# A nanobody against the VRR-NUC domain-containing protein

Target, VRR-NUC domain-containing protein: MLEKMIEQKLGEAVKAKRGMCLKQTGIKGIPDRMVLLHDGKIGFVEVKQKGKKPRVLQVFRMKQLELLGFKCFVLDDVEQIGGIIDAIQSS

Starting nanobody, numbered sequentially along the chain: EVQLVESGGGQVETGGSLRLSCQASGSTDDILSMAWFRQRPGKEREFVATILLLTGKITYGSSVKGRFTISRDNAKSTVYLQMNSLKPEDTAVYYCYANLGGSQSWGQGTQVTVSS

Predicted structure:
């Protein structure tokens, strides 16, 4: 499945939960999507096509976000979307 | 590359307990966080628990909070899920997940069956 289709499915699932799925372009290597959910929950999602290797800067940025206490996920299959949203919504 | 192998699944009666293990091998120093997900029959995969390995921050899904406990070995190669007060609704295949910072790994899953 193409990365673009997975991104679209993520956006639809987040919207169905009345959340916001924002594209991130402010810092090089930051995960592509910031997911905002009810009760001020925030998580970061990197959408990848299976078999694609991450760039070193992407790995560094995800490490920074997790050191700040934010949940980060790699998403390469639509079957993972529901669980990832669940994880972001959880405390 | 990281390989994840779950174990400890099985059949147990309502109210019982099980302890799942997830052993990681390979480039385990690259793991940023580990989690448990589950897939109940006919349902989408859902979140159970996660631990951010760099900070120790733990999060639980609402359906398991207070009953399940995620923990890790000090050697950082194994993550556990202690499941107490089990209910038939906890019947599922439980999957271990690792975030490697831009890539991920999933285990093969272990079956947990809770009988009434």
């Amino acid at each position: 499945m193409l990365e673009k289709m997975i991104e679209q499915k993520l956006g639809e699932a987040v919207k169905a939960k009345r959340g916001m799925c924002l594209k991130q372009t402010g810092i090089k290597g930051i995960p592509d999507r910031m997911v905002l959910l009810h009760d001020g929950k925030i998580g970061f999602v990197e959408v990848k096509q299976k078999g694609k290797k991450p760039r070193v800067l992407q790995v560094f940025r995800m490490k920074q976000l997790e050191l700040l206490g934010f949940k980060c996920f790699v998403l390469d299959d639509v079957e993972q979307i529901g669980g990832i949203i669940d994880a972001i919504q959880s405390s | 590359e990281v390989q994840l192998v779950e174990s400890g699944g099985g059949q147990v009666e309502t109210g019982g307990s099980l302890r799942l293990s997830c052993q990681a091998s390979g480039s385990t120093d690259d793991i940023l966080s580990m989690a448990w997900f589950r897939q109940r029959p006919g349902k989408e995969r859902e979140f159970v628990a996660t631990i951010l390995l760099l900070t120790g921050k733990i999060t639980y899904g609402s359906s398991v909070k207070g009953r399940f406990t995620i923990s890790r070995d000090n050697a950082k190669s194994t993550v556990y899920l202690q499941m107490n007060s089990l209910k038939p609704e906890d019947t599922a295949v439980y999957y271990c997940y690792a975030n490697l910072g831009g890539s991920q790994s999933w285990g093969q899953g272990t079956q947990v069956t809770v009988s009434s």

Every structure and every verdict on binding here is a computed prediction, with no laboratory affinity measurement behind it.

## CDR2 and CDR3 over the target's strand edge

Q: How does Leu52 to Tyr, in CDR2, look for binding?

A: Unremarkable: predicted binding is about unchanged, so the starting design stays the incumbent. Leu52 rests on the target's Gly69, while Tyr52 reaches target Glu66 and Lys71 instead. Elsewhere, the binder's Lys57 loses its hydrogen bond to the Gly69 backbone, and Tyr97 loses its contacts with target Phe73 and Val74. The new contacts may simply offset the lost ones.

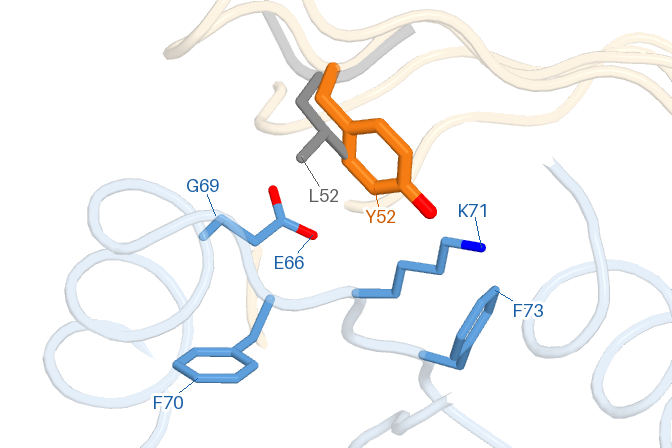
Close-up of Leu52 to Tyr, with the old side chain gray, the new one orange, and target residues Glu66, Gly69, Phe70, Lys71 and Phe73 blue. Here and below, any dashes link polar atoms that lie close in one sampled model; the discussion ignores those that don't recur across predictions.

Q: I would like to ask, if you don't mind, whether Tyr97 to Val, Gly102 to Ser and Ser103 to His, all in CDR3, are together bad news for binding.

A: Yes, bad news: the candidate is predicted to bind far worse, and the incumbent stays. Tyr97 packs against target Phe73 and its side chain hydrogen-bonds to the Val74 backbone; Val97 keeps no steady contact. Ser102 now touches Pro54, whereas His103 gives up Ser103's packing there. Losing an aromatic, hydrogen-bonding side chain probably hurts, but the three mutations cannot be separated.

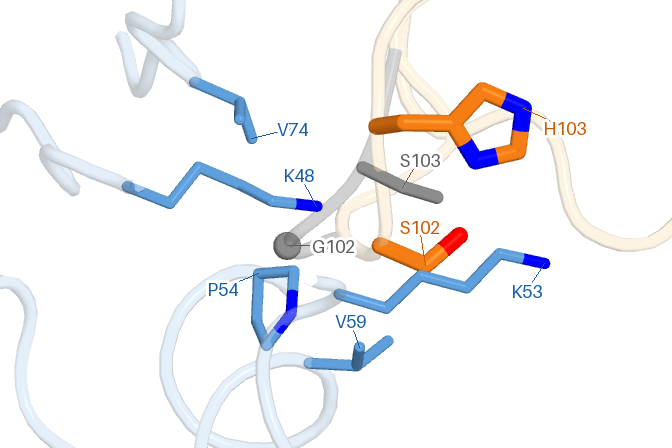
Close-up of Gly102 to Ser and Ser103 to His, with target residues Lys48, Lys53, Pro54, Val59 and Val74.

## CDR1 on the helix, and the tip of CDR3

Q: I'd welcome your opinion on whether Leu32 to Asp, in CDR1, pushes the affinity up or down.

A: Down, and by a large margin, in the prediction; the incumbent stays. Leu32 lies against Met62 and Lys63 on a target helix. Asp32 gains a salt bridge with Lys63 but also sits near the like-charged Glu66. The likely cost is a charged group replacing a greasy one beside Met62, with repulsion from Glu66 added.

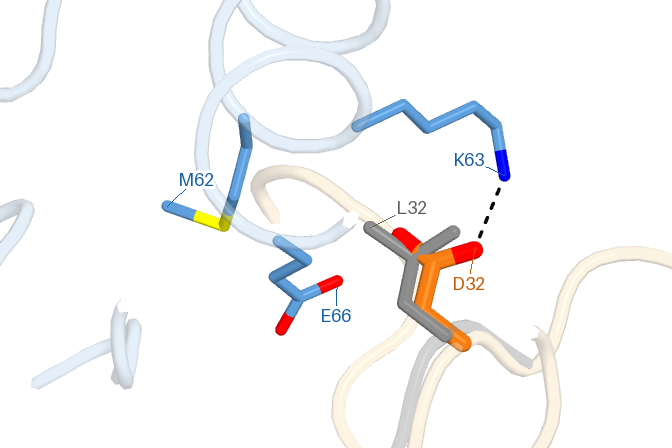
Close-up of Leu32 to Asp, with target residues Met62, Lys63 and Glu66.

Q: Were the binder to carry Leu100 to Phe, in CDR3, how would it fare against the target relative to the incumbent?

A: Likely on par, so the incumbent is kept. Leu100 only grazes target Val59, and Phe100 makes no steady contact at all. A side chain with so little to do at the interface presumably has little to lose.

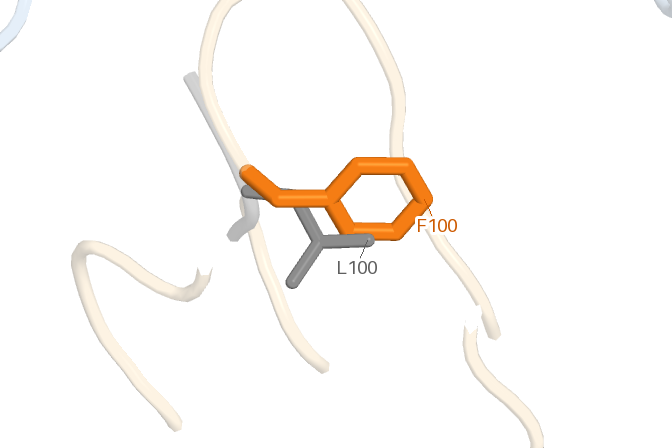
Close-up of Leu100 to Phe, where no target residue is close enough to be drawn.

## CDR2 and CDR1 along the helix

Q: Is binding to the target preserved in the Thr59 to Glu variant, changed in CDR2?

A: No, it is predicted to be reduced, and the incumbent stays. Thr59 packs on target Ser90 and Ser91. Glu59 keeps Ser91, leaves Ser90, and forms a salt bridge with Lys71, while the binder's Leu52 loses its contact with Gly69. An added salt bridge would normally be welcome, so these contacts do not fully explain the decline.

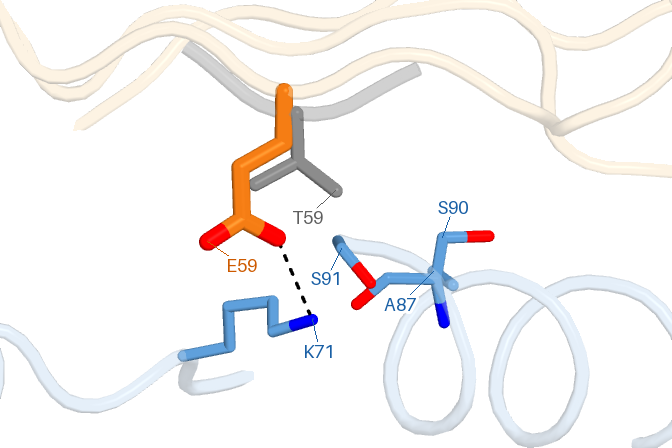
Close-up of Thr59 to Glu, with target residues Lys71, Ala87, Ser90 and Ser91.

Q: How do Leu32 to Thr and Ser33 to Gly in CDR1, with Leu54 to Glu in CDR2, look for binding?

A: Poor: predicted binding deteriorates sharply, and the incumbent stays. Before the change, Leu32 covers Met62 and Lys63, Ser33 hydrogen-bonds to Glu66, and Leu54 packs on Lys63 and Leu67, all on the target. Afterwards the model does not settle on a reliable placement, so the new contacts cannot be read. Removing two greasy side chains is a plausible cause, though no single mutation can be blamed.

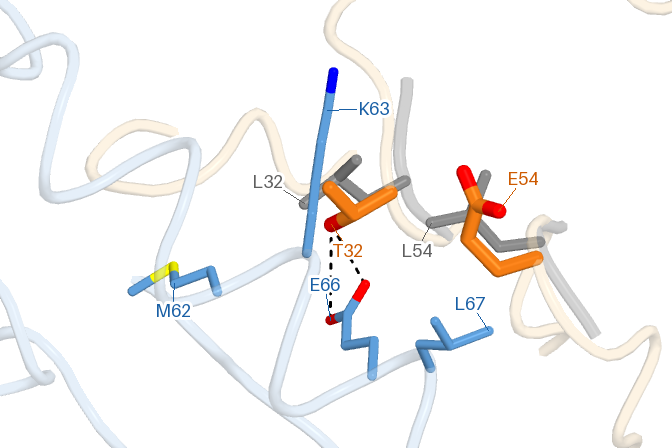
Close-up of Leu32 to Thr and Leu54 to Glu, with target residues Met62, Lys63, Glu66 and Leu67.

## CDR3 between Pro54 and Val74

Q: I would like to ask, if I may, whether Gly102 to Leu, in CDR3, is bad news for the binding of the binder.

A: Yes, bad news: binding is predicted to be far worse, and the incumbent stays. Gly102 lightly touches target Lys48, Pro54, Met62 and Val74. Leu102 packs on Arg55 and Gln58 instead, while the binder's Leu52 loses Gly69 and Thr59 gains Lys71. A bulky side chain probably does not fit where glycine sits close to the target.

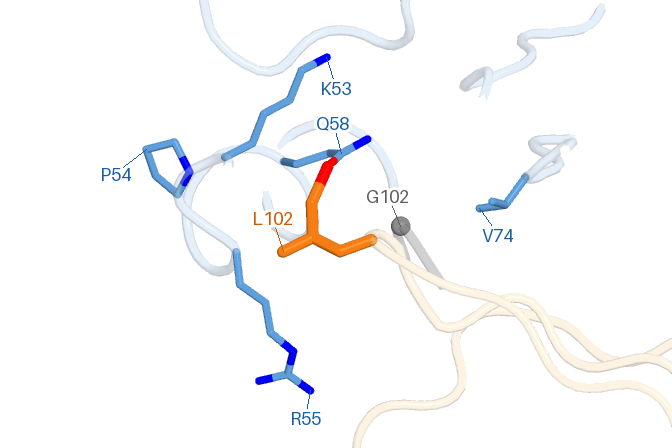
Close-up of Gly102 to Leu, with target residues Lys53, Pro54, Arg55, Gln58 and Val74.

Q: I'd welcome your opinion on whether Gln104 to Ser, late in CDR3, pushes the affinity up or down.

A: Up, by prediction, and this candidate becomes the incumbent. Gln104 packs on target Val74 and hydrogen-bonds to its backbone, as well as to Asp76 and Gln80. Ser104 keeps only the packing on Val74. Fewer contacts with a better verdict is a result the contacts do not explain.

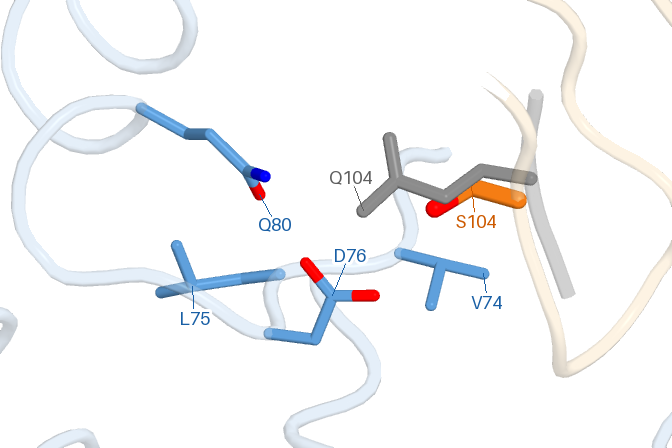
Close-up of Gln104 to Ser, with target residues Val74, Leu75, Asp76 and Gln80.

## Around Glu66 and Leu67

Q: Were the binder to carry Thr55 to Ile, in CDR2, how would it fare relative to the incumbent?

A: Likely better, and it becomes the new incumbent. Both Thr55 and Ile55 pack on target Leu67, so the partner is unchanged. Ile is larger and fully greasy, which probably suits a leucine neighbor better.

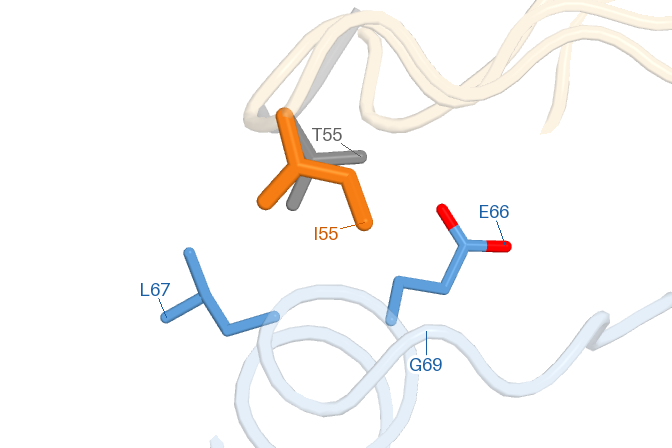
Close-up of Thr55 to Ile, with target residues Glu66, Leu67 and Gly69.

Q: Is binding preserved in the variant with Ser33 to Asp in CDR1, Ile55 to Val in CDR2 and Tyr97 to Phe in CDR3?

A: No, it is predicted to be greatly reduced, and the incumbent stays. Ser33 hydrogen-bonds to target Glu66, Ile55 packs on Leu67, and Tyr97 meets Phe73 and the Val74 backbone. With the mutations, none of the three can be placed dependably. Asp33 would bring negative charge toward Glu66, a possible cause, but the trio is untested singly.

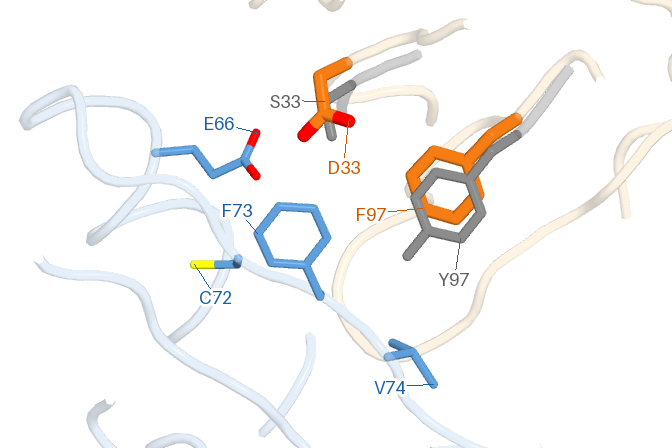
Close-up of Ser33 to Asp and Tyr97 to Phe, with target residues Glu66, Cys72, Phe73 and Val74.

Q: How do Met34 to Arg in CDR1, Leu52 to Gln in CDR2 and Tyr97 to Met in CDR3 look for binding?

A: Promising: binding is predicted to improve, and this candidate is the new incumbent. Position 34 has no steady target contact before or after. Leu52 packs on Gly69, whereas Gln52 hydrogen-bonds to Glu66 and to the Phe70 backbone. Met97 keeps Phe73 but drops the bond to the Val74 backbone. Around them, the binder's Thr59 gains a hydrogen bond to Lys71, while Ser33 loses its bond to Glu66 and Lys57 trades the Gly69 backbone for the like-charged Lys71. Gln52's polar pairing may help, but the credit is shared among three mutations.

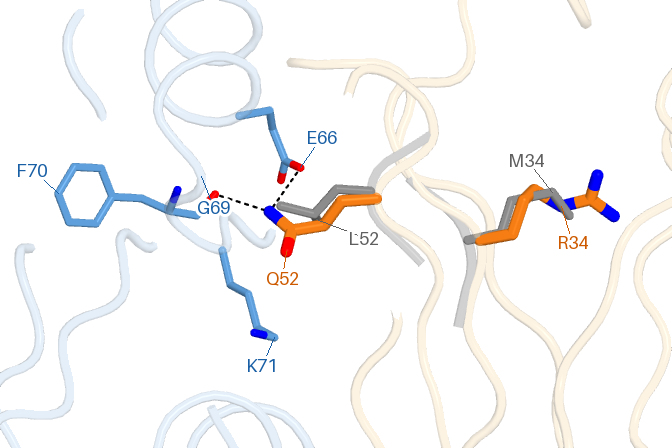
Close-up of Leu52 to Gln and Met34 to Arg, with target residues Glu66, Gly69, Phe70 and Lys71.

## Pro54, Lys71 and the helix

Q: I wonder, if you don't mind my asking, whether Ser103 to Ala, in CDR3, is bad news for binding.

A: Neither good nor bad: predicted binding is about the same, and the incumbent stays. Ser103 brushes target Pro54 and Val74, and Ala103 packs on Pro54. Both side chains are small, so the swap probably changes little.

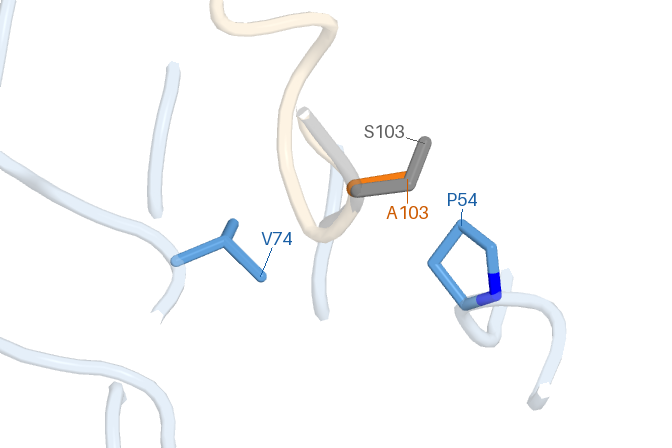
Close-up of Ser103 to Ala, with target residues Pro54 and Val74.

Q: I'd welcome your opinion on whether Gln52 to Met, Leu54 to Ile and Ile55 to Thr, all in CDR2, push the affinity up or down.

A: Down, according to the prediction, and the incumbent stays. Gln52's hydrogen bonds to Glu66 and the Phe70 backbone give way to Met52 packing on Lys71. Ile54 still packs on Lys63 and Leu67, and Thr55 still packs on Leu67. The binder's Thr59 also loses its bond to Lys71. The lost polar contacts may matter, but the mutations arrive together.

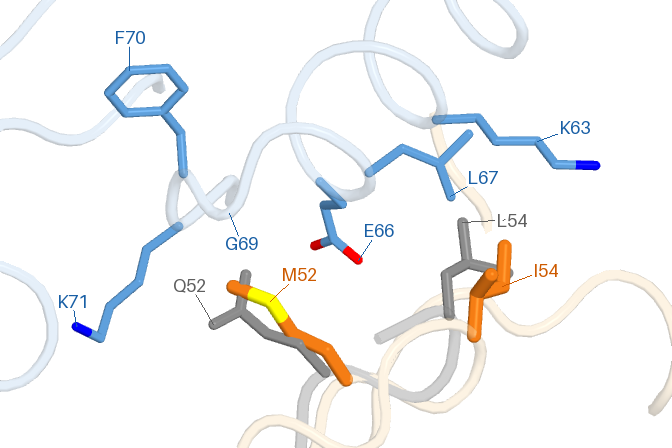
Close-up of Gln52 to Met and Leu54 to Ile, with target residues Lys63, Glu66, Leu67, Gly69, Phe70 and Lys71.

Q: Were the binder to carry Leu32 to Trp in CDR1, Thr59 to Gln in CDR2 and Leu100 to Ile in CDR3, how would it fare relative to the incumbent?

A: Likely far worse, so the incumbent stays. Trp32 keeps Leu32's contacts with target Met62, Lys63 and Glu66 and adds Val59. Gln59 keeps the hydrogen bond to Lys71 and packs on Ser91 rather than Ser90. Ile100 loses only a faint touch on Val59. The contacts look nearly intact and do not explain so large a drop.

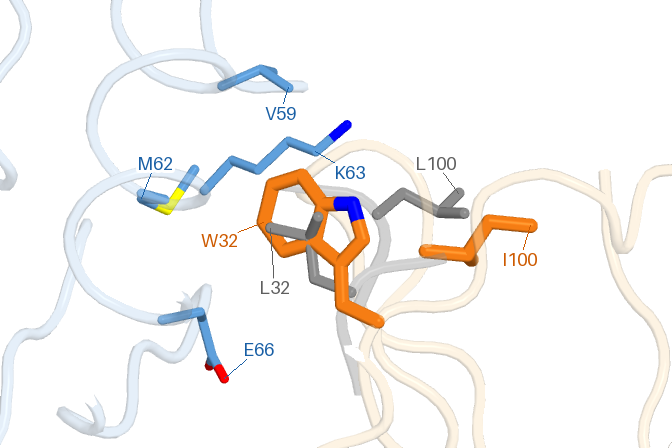
Close-up of Leu32 to Trp and Leu100 to Ile, with target residues Val59, Met62, Lys63 and Glu66.

## Lys48, Gly69 and the CDR3 turn

Q: Is binding preserved with Gln52 to Leu in CDR2, and Met97 to Tyr and Ser104 to Asn in CDR3?

A: No, it is predicted to be reduced, and the incumbent stays. Leu52 returns to Gly69, giving up Gln52's hydrogen bonds. Tyr97 packs on Phe73 and regains the Val74 backbone, which Asn104 also hydrogen-bonds. The binder's Ser33 and Asn99 gain bonds to Glu66, but Thr59 loses Lys71. With hydrogen bonds both won and lost, the contacts leave the decline unexplained.

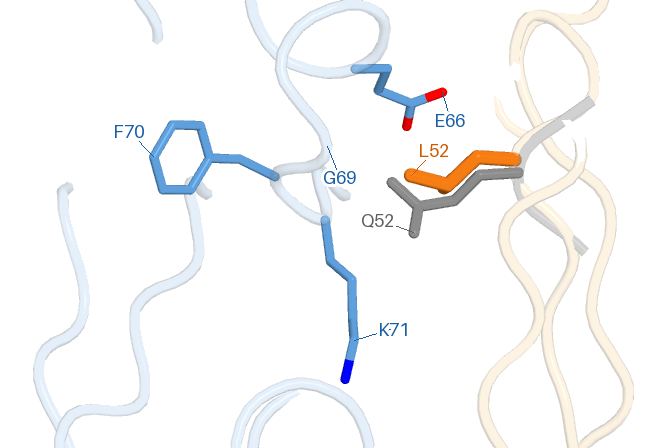
Close-up of Gln52 to Leu, with target residues Glu66, Gly69, Phe70 and Lys71.

Q: How do Thr50 to Lys and Lys57 to Arg in CDR2, with Ser103 to Asp in CDR3, look for binding?

A: Poor: binding is predicted to deteriorate, and the incumbent stays. Thr50 barely meets Lys71, while Lys50 forms a salt bridge with Glu66, hydrogen-bonds to the Cys72 backbone and packs on Phe73. Arg57 leaves Lys71 and bonds to the Gly69 backbone. Asp103 pairs with Lys48 but sits near the like-charged Asp76. That repulsion may count against it, though the gains look larger on paper and the mutations are not separated.

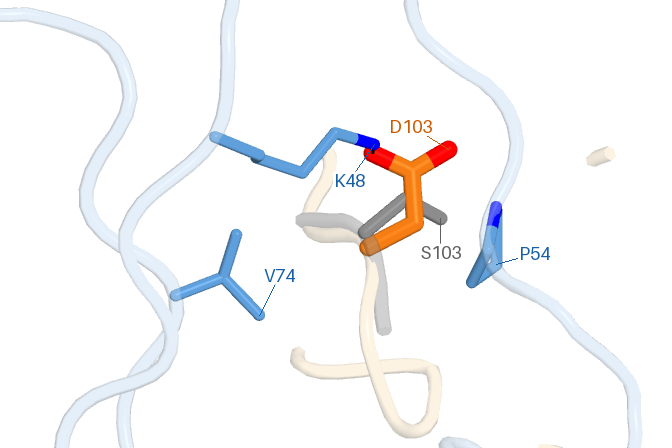
Close-up of Ser103 to Asp, with target residues Lys48, Pro54 and Val74.

Q: I would like to ask whether Gly101 to Ser, in CDR3, is bad news for the binding of the binder.

A: Yes, bad news: binding is predicted to be far worse, and the incumbent stays. Gly101 lightly touches target Gln58, Val59 and Met62. Ser101 packs on Val59 and hydrogen-bonds to its backbone. Despite that gain, even a small side chain may crowd this spot or restrict the loop.

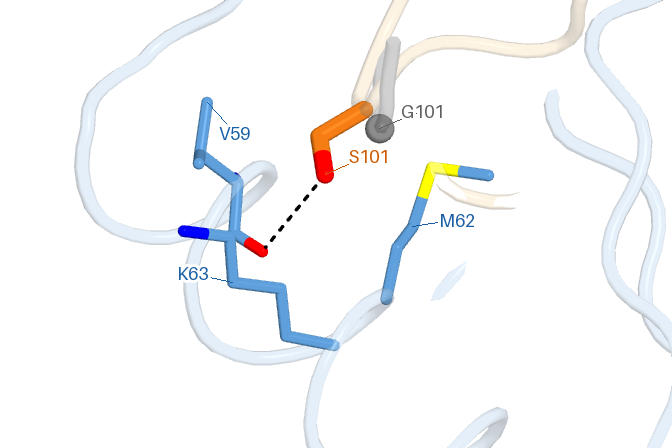
Close-up of Gly101 to Ser, with target residues Val59, Met62 and Lys63.

## The whole interface

The best design overall is the last incumbent, carrying Arg34, Gln52, Ile55, Met97 and Ser104. It is predicted to bind far better than the starting nanobody.

Final nanobody: EVQLVESGGGQVETGGSLRLSCQASGSTDDILSRAWFRQRPGKEREFVATIQLLIGKITYGSSVKGRFTISRDNAKSTVYLQMNSLKPEDTAVYYCMANLGGSSSWGQGTQVTVSS

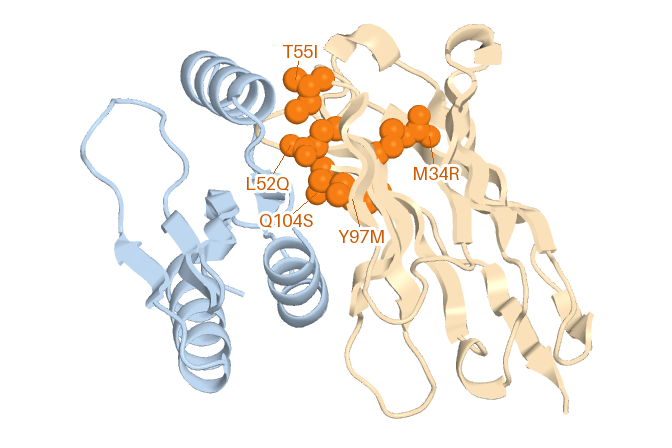
The whole final complex, with the target pale blue, the binder pale orange, and the side chains that differ from the start shown as orange spheres.

## What this target wants from a binder

The predictions favor a greasy patch on the target helix bearing Met62, Lys63 and Leu67. Position 32 does best with Leu: Asp alone is costly, and Thr and Trp appear only in losing combinations. Leu54 serves the same patch, and at position 55 Ile beats Thr in a direct swap.

Beside the patch, position 52 seems to suit a polar side chain such as Gln, which can reach Glu66 and the Phe70 backbone, though its benefit is never isolated. Position 97 should contact Phe73; Met does so in the best design, and Tyr does so in the starting one. Position 104 favors a small Ser over Gln.

Glycine is best kept at 101 and 102, where the single changes to Ser and Leu are both predicted to be very harmful. Positions 100 and 103 are more forgiving, accepting Phe and Ala respectively.

Finally, a new salt bridge is no guarantee of better binding. Asp32 and Glu59 each form one with a target lysine, and each is predicted to bind worse. Negative charge near Glu66 deserves particular caution.